Side-chain swaps in a nanobody against a head-tail connector protein

The target is a bacterial head-tail connector protein.

Target sequence: MPIVDLETVKKHLRVFHEDEDVEIGLYRDAAESIVTQHLDREVVAVGETPSAADGIAATPAIVSAILLVTGDLYE

Starting nanobody, numbered sequentially rather than by an antibody scheme: QVQLVESGGGLVQPGGSLRLSCAASRSDFRFYVVGWYRQAPGKERESVASHGINGSTNYADSVKGRFTISRDNAKNTVYLQMNSLKPEDTAVYYCTTLDVLERKFSWGQGTQVTVSS

Structure prediction before any mutation:
């Protein structure tokens, strides 16, 4: 499960077509990896329950970081 | 640049399994997001699965619990294990990579998967 869903990413990027959904999804997946790789714990989407005991739901700061990094990769 | 070669497609009966492979030409696979997408005739491309640089995985709802993406960095190879195949899984399957450092995508030529009795 992605931390930030594709629709949220596309709204952030101001993309309103579906032609790049595969590419934008991969940019989002890269951003999630970059942002979370040093947390050393599971991070799940807002409203989801982590499977690991030390897992967390994404904070607004984590979501914002993912969106900003996605935007940088996209542009 | 990365050259990608897919293999493992074929004809299989409903309920069957296939394992797709995607071999990449680079040795530093650690900075690649890898994934699979598929396209059936007359349909839009659909993301199937992805594997992030930190080991996280994402799956389309239609394949969750049936498909498993994995990678073997020592072999520069990405796998898609497809179980419990259904006729609606029939499509050409494409391996994708995103080189995060260079911001460059690579795509394979695709491998046909046909699920039919």
């Amino acid at each position: 499960m992605p931390i930030v869903d594709l629709e949220t990413v596309k709204k952030h990027l101001r993309v309103f077509h579906e032609d790049e959904d595969v590419e934008i999804g991969l940019y989002r997946d890269a951003a999630e990896s970059i942002v979370t790789q040093h947390l050393d714990r599971e991070v799940v989407a807002v409203g989801e329950t982590p499977s690991a005991a030390d897992g967390i739901a994404a904070t607004p700061a984590i979501v914002s970081a993912i969106l900003l990094v996605t935007g940088d990769l996209y542009e | 640049q990365v050259q990608l070669v897919e293999s493992g497609g074929g004809l299989v009966q409903p309920g069957g399994s296939l394992r797709l492979s995607c071999a990449a030409s680079r040795s530093d696979f650690r900075f690649y997001v890898v994934g699979w997408y598929r396209q059936a005739p007359g349909k839009e491309r659909e993301s199937v699965a992805s594997h992030g640089i930190n080991g996280s995985t994402n799956y389309a709802d239609s394949v969750k619990g049936r498909f498993t993406i994995s990678r073997d960095n020592a072999k520069n190879t990405v796998y898609l294990q497809m179980n419990s195949l259904k006729p609606e899984d029939t499509a050409v399957y494409y391996c994708t990579t995103l080189d995060v450092l260079e911001r460059k995508f690579s795509w394979g030529q695709g491998t046909q998967v046909t699920v039919s009795s």

All structures and outcomes here come from computer prediction, and none has been measured in an experiment.

Problem. The starting design is the first running best. Its CDR2 serine 50 hydrogen-bonds to the target's Asp29. What follows from changing serine 50 to tyrosine?

Solution. The mutant is expected to be a much weaker binder and is set aside. It cannot be placed reliably on the target, so its contacts are unknown. A bulky aromatic ring probably does not fit where serine sits.

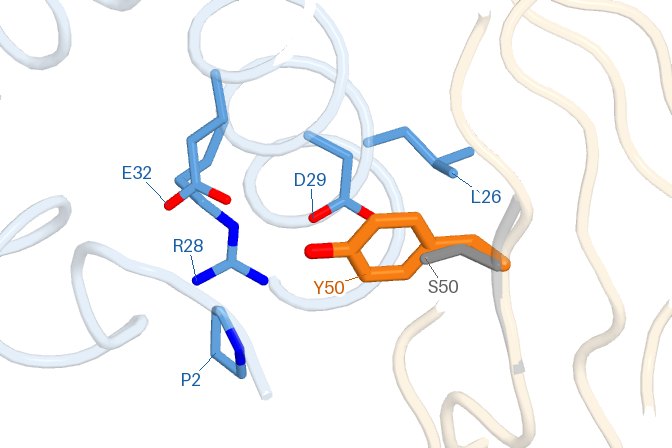
Serine 50 (gray) to tyrosine (orange), overlaid on the earlier pose, with target residues including Leu26, Arg28 and Asp29 in blue. Each close-up shows one of several predicted models, with close polar atoms joined by dashes; the text counts only contacts that most of the models share.

Problem. In the binder's CDR3, Phe105 rests against the target's Glu23, Leu26 and Tyr27. How does the complex respond to swapping phenylalanine 105 to arginine?

Solution. The swap is predicted to stabilize the complex and enters the running best. Arginine still lies against target Leu26, while adding a salt bridge to Glu23 and a hydrogen bond to Tyr27. Its hydrocarbon stem and charged tip seem to suit this partly greasy, partly acidic patch. The nanobody also shifts: its Tyr37 now hydrogen-bonds to target Glu23, its Ser47 replaces Tyr37 against target Val22, and its Glu44 no longer sits near the like charge of target Glu18.

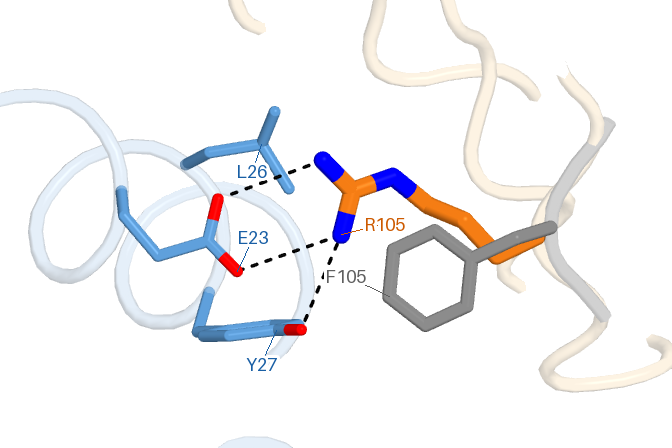
Phenylalanine 105 to arginine beside target Glu23, Leu26 and Tyr27, with the old binder overlaid on the new pose.

Problem. Val100, also in the binder's CDR3, touches Ala30, Ser33 and Ile34 on a target helix. What is the effect of valine 100 to isoleucine?

Solution. This mutant is expected to be a stronger binder and becomes the running best. Isoleucine meets the same target residues, so its extra carbon may simply fill this largely nonpolar surface more fully.

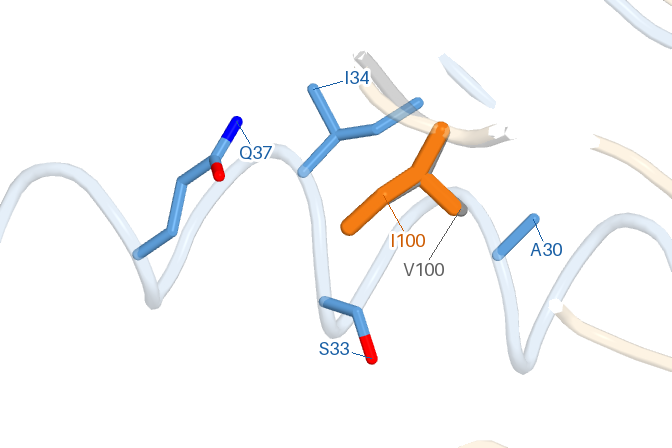
Valine 100 to isoleucine, with target Ala30, Ser33, Ile34 and Gln37.

Problem. The binder's Ser56, in CDR2, hydrogen-bonds to target Asp29, and its Leu101, in CDR3, grazes target Gln37. What happens on combining serine 56 to asparagine with leucine 101 to glycine?

Solution. Together they are predicted to stabilize the complex, and both are carried forward. Asparagine keeps the hydrogen bond and also nestles against the target's Pro2 and Asp29, while glycine makes no lasting contact. Closer packing or a freer CDR3 loop could be responsible, but the two effects cannot be separated.

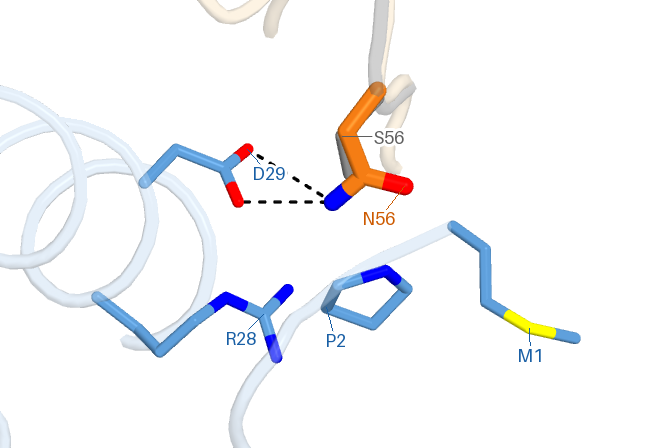
Serine 56 to asparagine, with target Met1, Pro2, Arg28 and Asp29.

Problem. In the binder's CDR3, Asp99 has no regular partner on the target, while Ile100 covers target Ala30, Ser33 and Ile34. How does aspartate 99 to serine fare alongside isoleucine 100 to valine?

Solution. The mutant is expected to be a weaker binder, so neither swap stays. Serine remains out of contact, and valine misses target Ser33. Given the earlier comparison at position 100, the smaller side chain there is the likelier cause.

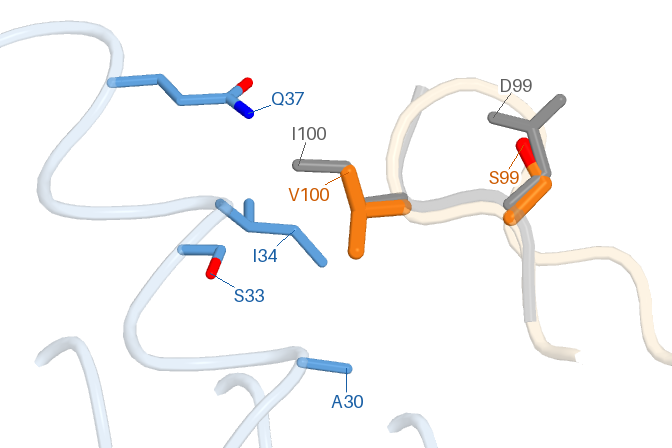
Isoleucine 100 to valine and aspartate 99 to serine, with target Ala30, Ser33 and Ile34.

Problem. The binder's Arg105 pairs with the charge of target Glu23, leans on Leu26 and hydrogen-bonds to Tyr27. What does arginine 105 to methionine do?

Solution. It is predicted to destabilize the complex greatly, and arginine stays. Methionine reaches the same target residues but loses the salt bridge and hydrogen bond. The nanobody moves, and its Tyr37 lets go of target Glu23. A long, flexible side chain is apparently not enough without the charged tip.

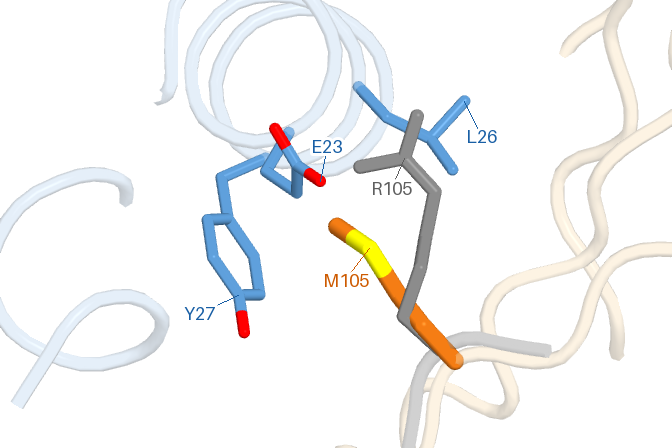
Arginine 105 to methionine near target Glu23, Leu26 and Tyr27, with the old binder superimposed on the new pose.

Problem. The binder's Asp99 makes no persistent contact with the target. What comes of aspartate 99 to serine alone?

Solution. Predicted binding is about the same, and the running best stands. Serine finds no partner either. This supports the inference that valine at position 100 causes the loss when the two swaps are paired.

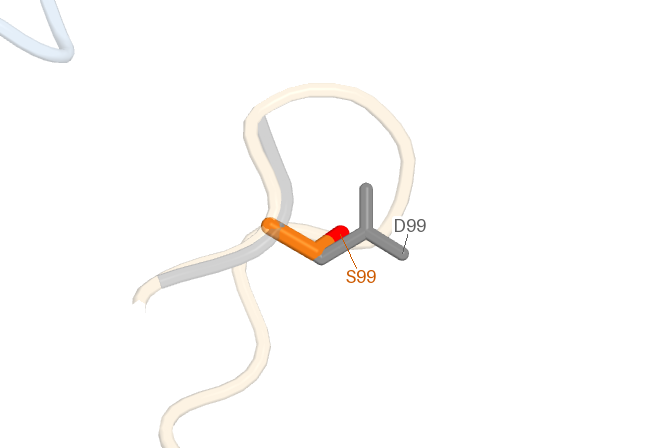
Aspartate 99 to serine, with no target residue near enough to draw.

Problem. In the binder's CDR2, Asn54 now only brushes target Ser33. How does asparagine 54 to threonine compare?

Solution. The mutant is expected to bind about as well and is not adopted. Threonine makes the same glancing contact, which suggests that little depends on either small polar side chain.

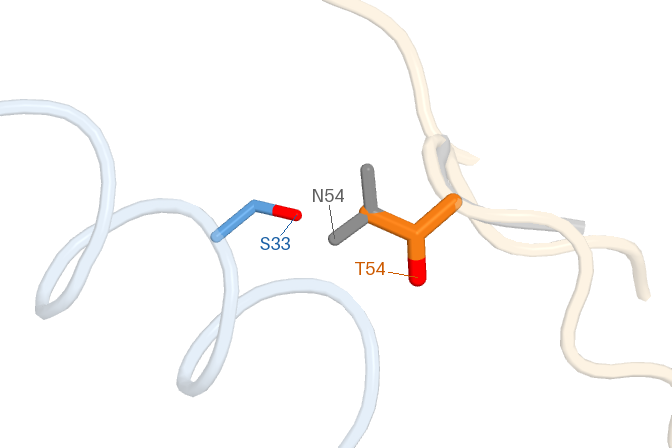
Asparagine 54 to threonine, with target Ser33.

Problem. The binder's Asn56 sits against target Pro2 and Asp29, hydrogen-bonding to the latter. What results from asparagine 56 to arginine?

Solution. The result is expected to be a far weaker binder, so asparagine remains. Arginine forms salt bridges with the target's Asp29 and Glu32 and a hydrogen bond to its Met1 backbone, but also approaches its positive Arg28. Binder Asn58 loses its hydrogen bond to that arginine, and binder Leu98 and Arg105 lose some packing. Repulsion and disturbed neighbours plausibly outweigh the new bonds.

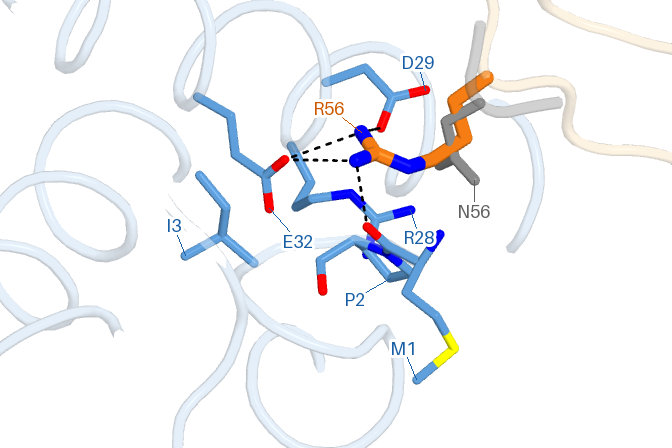
Asparagine 56 to arginine, with target Met1, Pro2, Arg28, Asp29 and Glu32.

Problem. The binder's Ile53, in CDR2, skims target Ser33, and its Arg105 engages target Glu23, Leu26 and Tyr27. What about isoleucine 53 to valine together with arginine 105 to methionine?

Solution. The pair is predicted to destabilize the complex severely and is dropped. No dependable binding arrangement emerges. Methionine alone already carries a large predicted cost, so the part played by valine is unknown.

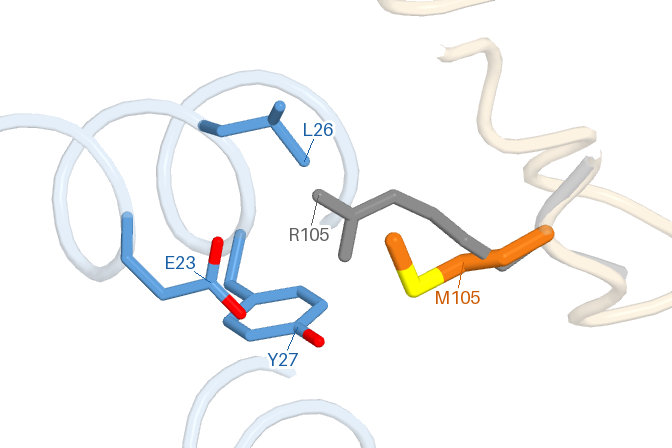
Arginine 105 to methionine, overlaid on the earlier pose, with target Glu23, Leu26 and Tyr27.

Problem. The binder's Asn56 touches target Pro2 and hydrogen-bonds to Asp29, while its CDR3 Leu98 lies on target Leu26, Tyr27 and Ala30. How does a mutant with asparagine 56 to phenylalanine and leucine 98 to tyrosine behave?

Solution. It is expected to be a weaker binder, and the running best is unchanged. Phenylalanine contacts target Met1 and Pro2 but cannot supply the hydrogen bond to Asp29. Tyrosine trades target Leu26 for Leu73, which binder Arg103 stops touching. Either swap, or both, could account for the decline.

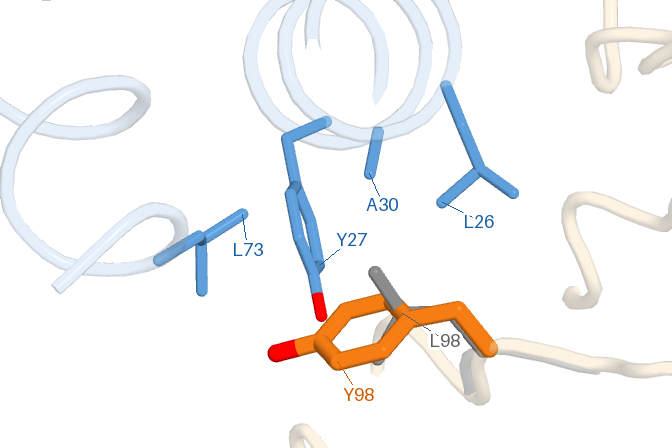
Leucine 98 to tyrosine, with target Leu26, Tyr27, Ala30 and Leu73.

Problem. Val33, in the binder's CDR1, presses against target Leu26 and Ala30. What is the consequence of valine 33 to aspartate?

Solution. The swap is predicted to destabilize the complex sharply and is discarded. The nanobody's position becomes uncertain. A likely reason is that a carboxylate must shed water to sit on these nonpolar residues and gets no polar partner from them in return.

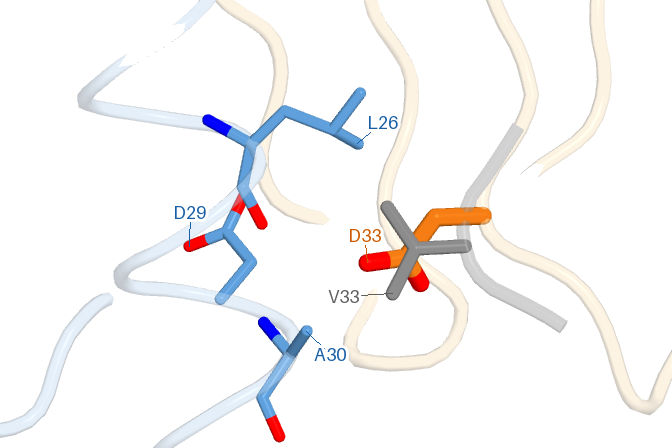
Valine 33 to aspartate, with target Leu26, Asp29 and Ala30.

Problem. The binder's Glu102 lies in CDR3 without consistently touching the target. How does glutamate 102 to threonine turn out?

Solution. The complex is predicted to be about as stable, and glutamate is retained. Threonine also stays clear of the target, so the charge here seems to matter little.

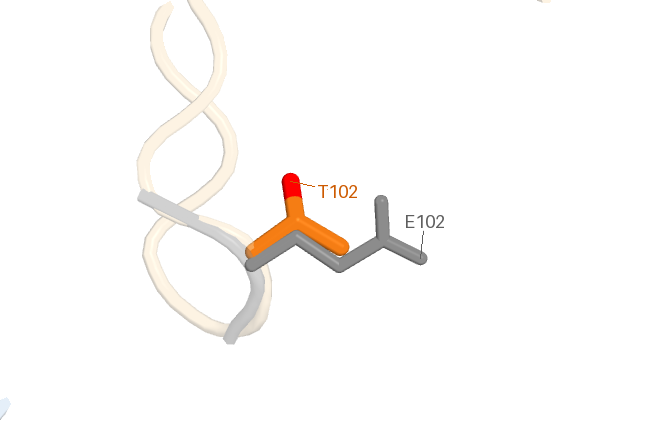
Glutamate 102 to threonine, with no target residue close enough to show.

Problem. In CDR1, the binder's Val34 has only marginal contact with target Leu26. What happens with valine 34 to leucine?

Solution. The mutant is expected to be neither a stronger nor a weaker binder, and valine stays. Leucine's contact is just as faint, so its added bulk probably lies outside the interface.

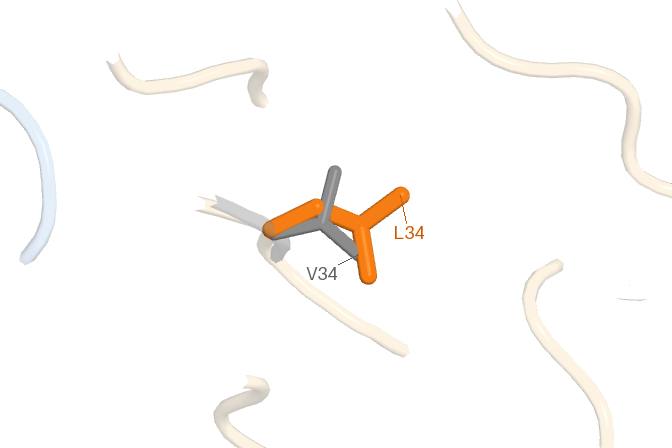
Valine 34 to leucine, with no target residue within drawing range.

Problem. The binder's Tyr32, in CDR1, has no settled target contact, while its Arg105 meets target Glu23, Leu26 and Tyr27. What follows from tyrosine 32 to serine plus arginine 105 to methionine?

Solution. This combination is expected to be a much weaker binder and is not kept. Serine gains no partner, methionine offers only packing, and the nanobody shifts, breaking the bond between its Tyr37 and target Glu23. The resemblance to the single methionine mutant suggests that position 105 is enough to explain the loss.

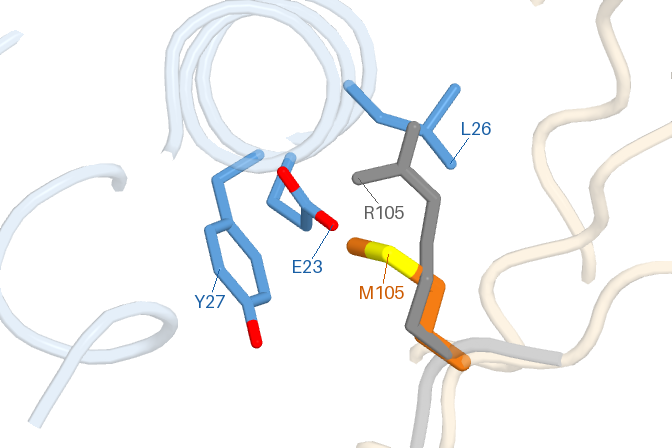
Arginine 105 to methionine by target Glu23, Leu26 and Tyr27, with the old binder placed on the new pose.

Problem. Gly52, in the binder's CDR2, lightly touches target Asp29. What does glycine 52 to phenylalanine bring?

Solution. It is predicted to destabilize the complex greatly, so glycine stays. The prediction settles on no clear docking position. There may be no room for a ring so near the target helix, or the loop may need glycine's backbone freedom.

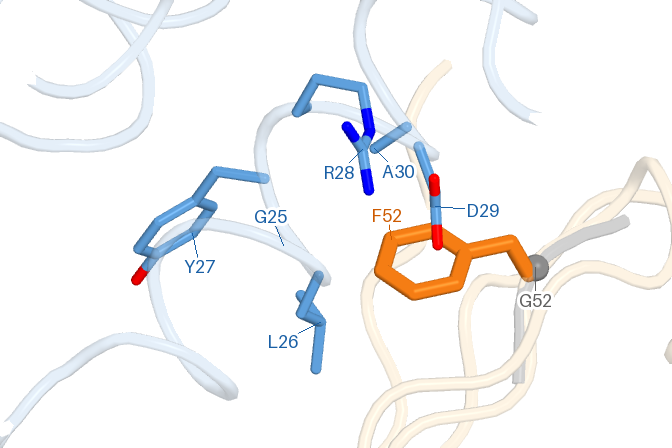
Glycine 52 to phenylalanine, overlaid on the earlier pose, with target residues Gly25 through Ala30.

Problem. At the same binder position, just within reach of target Asp29, how does glycine 52 to histidine fare?

Solution. The mutant is expected to be a far weaker binder and is set aside, again without a trustworthy placement. A more polar ring does not help, which points to size or backbone shape rather than greasiness. Small replacements remain untested.

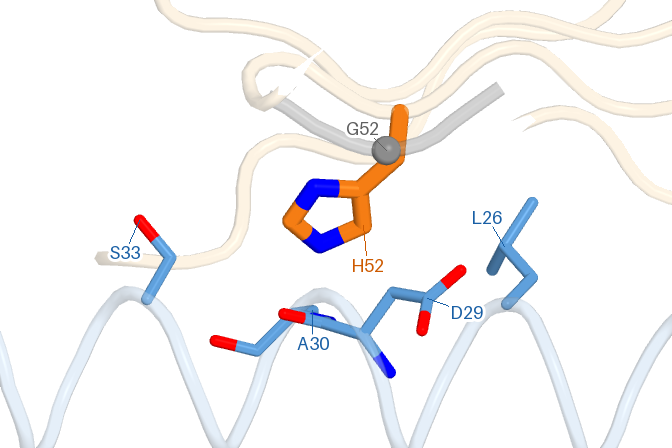
Glycine 52 to histidine, with target Leu26, Asp29, Ala30 and Ser33.

Problem. The binder's Arg105 bonds with target Glu23 and Tyr27 and lies along Leu26. With the swaps at 56, 100 and 101 in place, what is the effect of returning arginine 105 to phenylalanine?

Solution. The reversal is predicted to destabilize the complex markedly, and arginine is kept. The ring touches the same target residues without the polar bonds. As the nanobody shifts, its Tyr37 loses target Glu23 and its Val33 loses target Leu26. Arginine therefore appears to help position the whole binder.

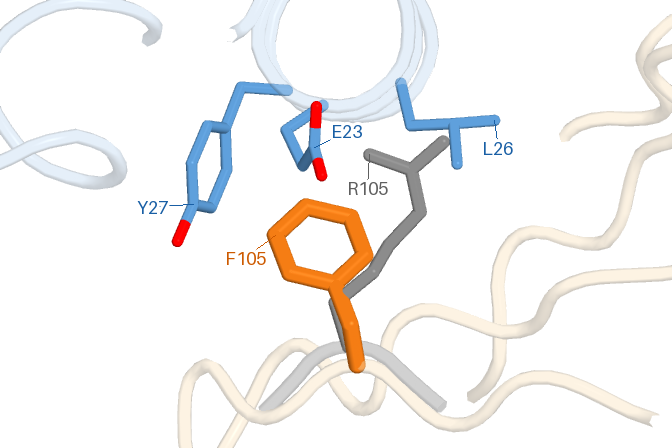
Arginine 105 to phenylalanine beside target Glu23, Leu26 and Tyr27, with the old binder overlaid on the new pose.

The best design overall carries serine 56 to asparagine, valine 100 to isoleucine, leucine 101 to glycine and phenylalanine 105 to arginine. It is expected to be a much stronger binder than the starting nanobody, and its interface is modelled with confidence.

Final sequence: QVQLVESGGGLVQPGGSLRLSCAASRSDFRFYVVGWYRQAPGKERESVASHGINGNTNYADSVKGRFTISRDNAKNTVYLQMNSLKPEDTAVYYCTTLDIGERKRSWGQGTQVTVSS

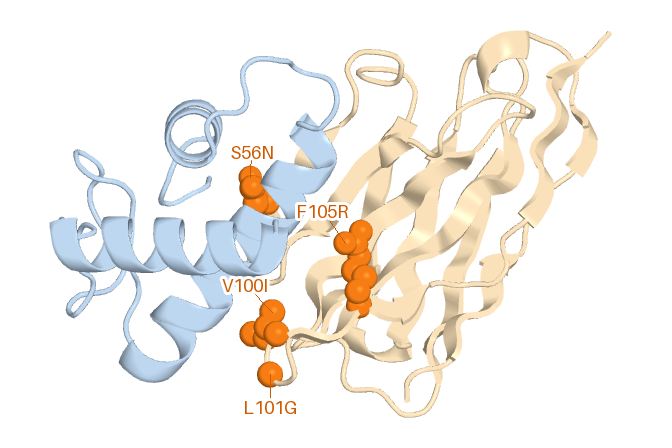
The whole final complex, with the target pale blue, the binder pale orange and the side chains that differ from the start as orange spheres.

Against this target, the predictions favor a binder that covers a nonpolar helical surface and supplies polar partners for the acids beside it. The clearest preference is for arginine at binder position 105, where it joins framework Tyr37 in holding target Glu23. Aliphatic binder residues cover the middle: Val33 and Leu98 around target Leu26 and Ala30, and isoleucine rather than valine at 100, against target Ala30, Ser33 and Ile34. Binder Arg103 extends this cover to target Leu73. At target Asp29, the favored design uses neutral hydrogen-bonding side chains, Asn56 and Asn58.

The predictions disfavor rings at binder positions 50 and 52, aspartate at 33, methionine or phenylalanine at 105, and arginine at 56, close to the target's own Arg28. The swaps tried at binder positions 34, 54, 99 and 102, which touch the target little or not at all, leave predicted binding about the same.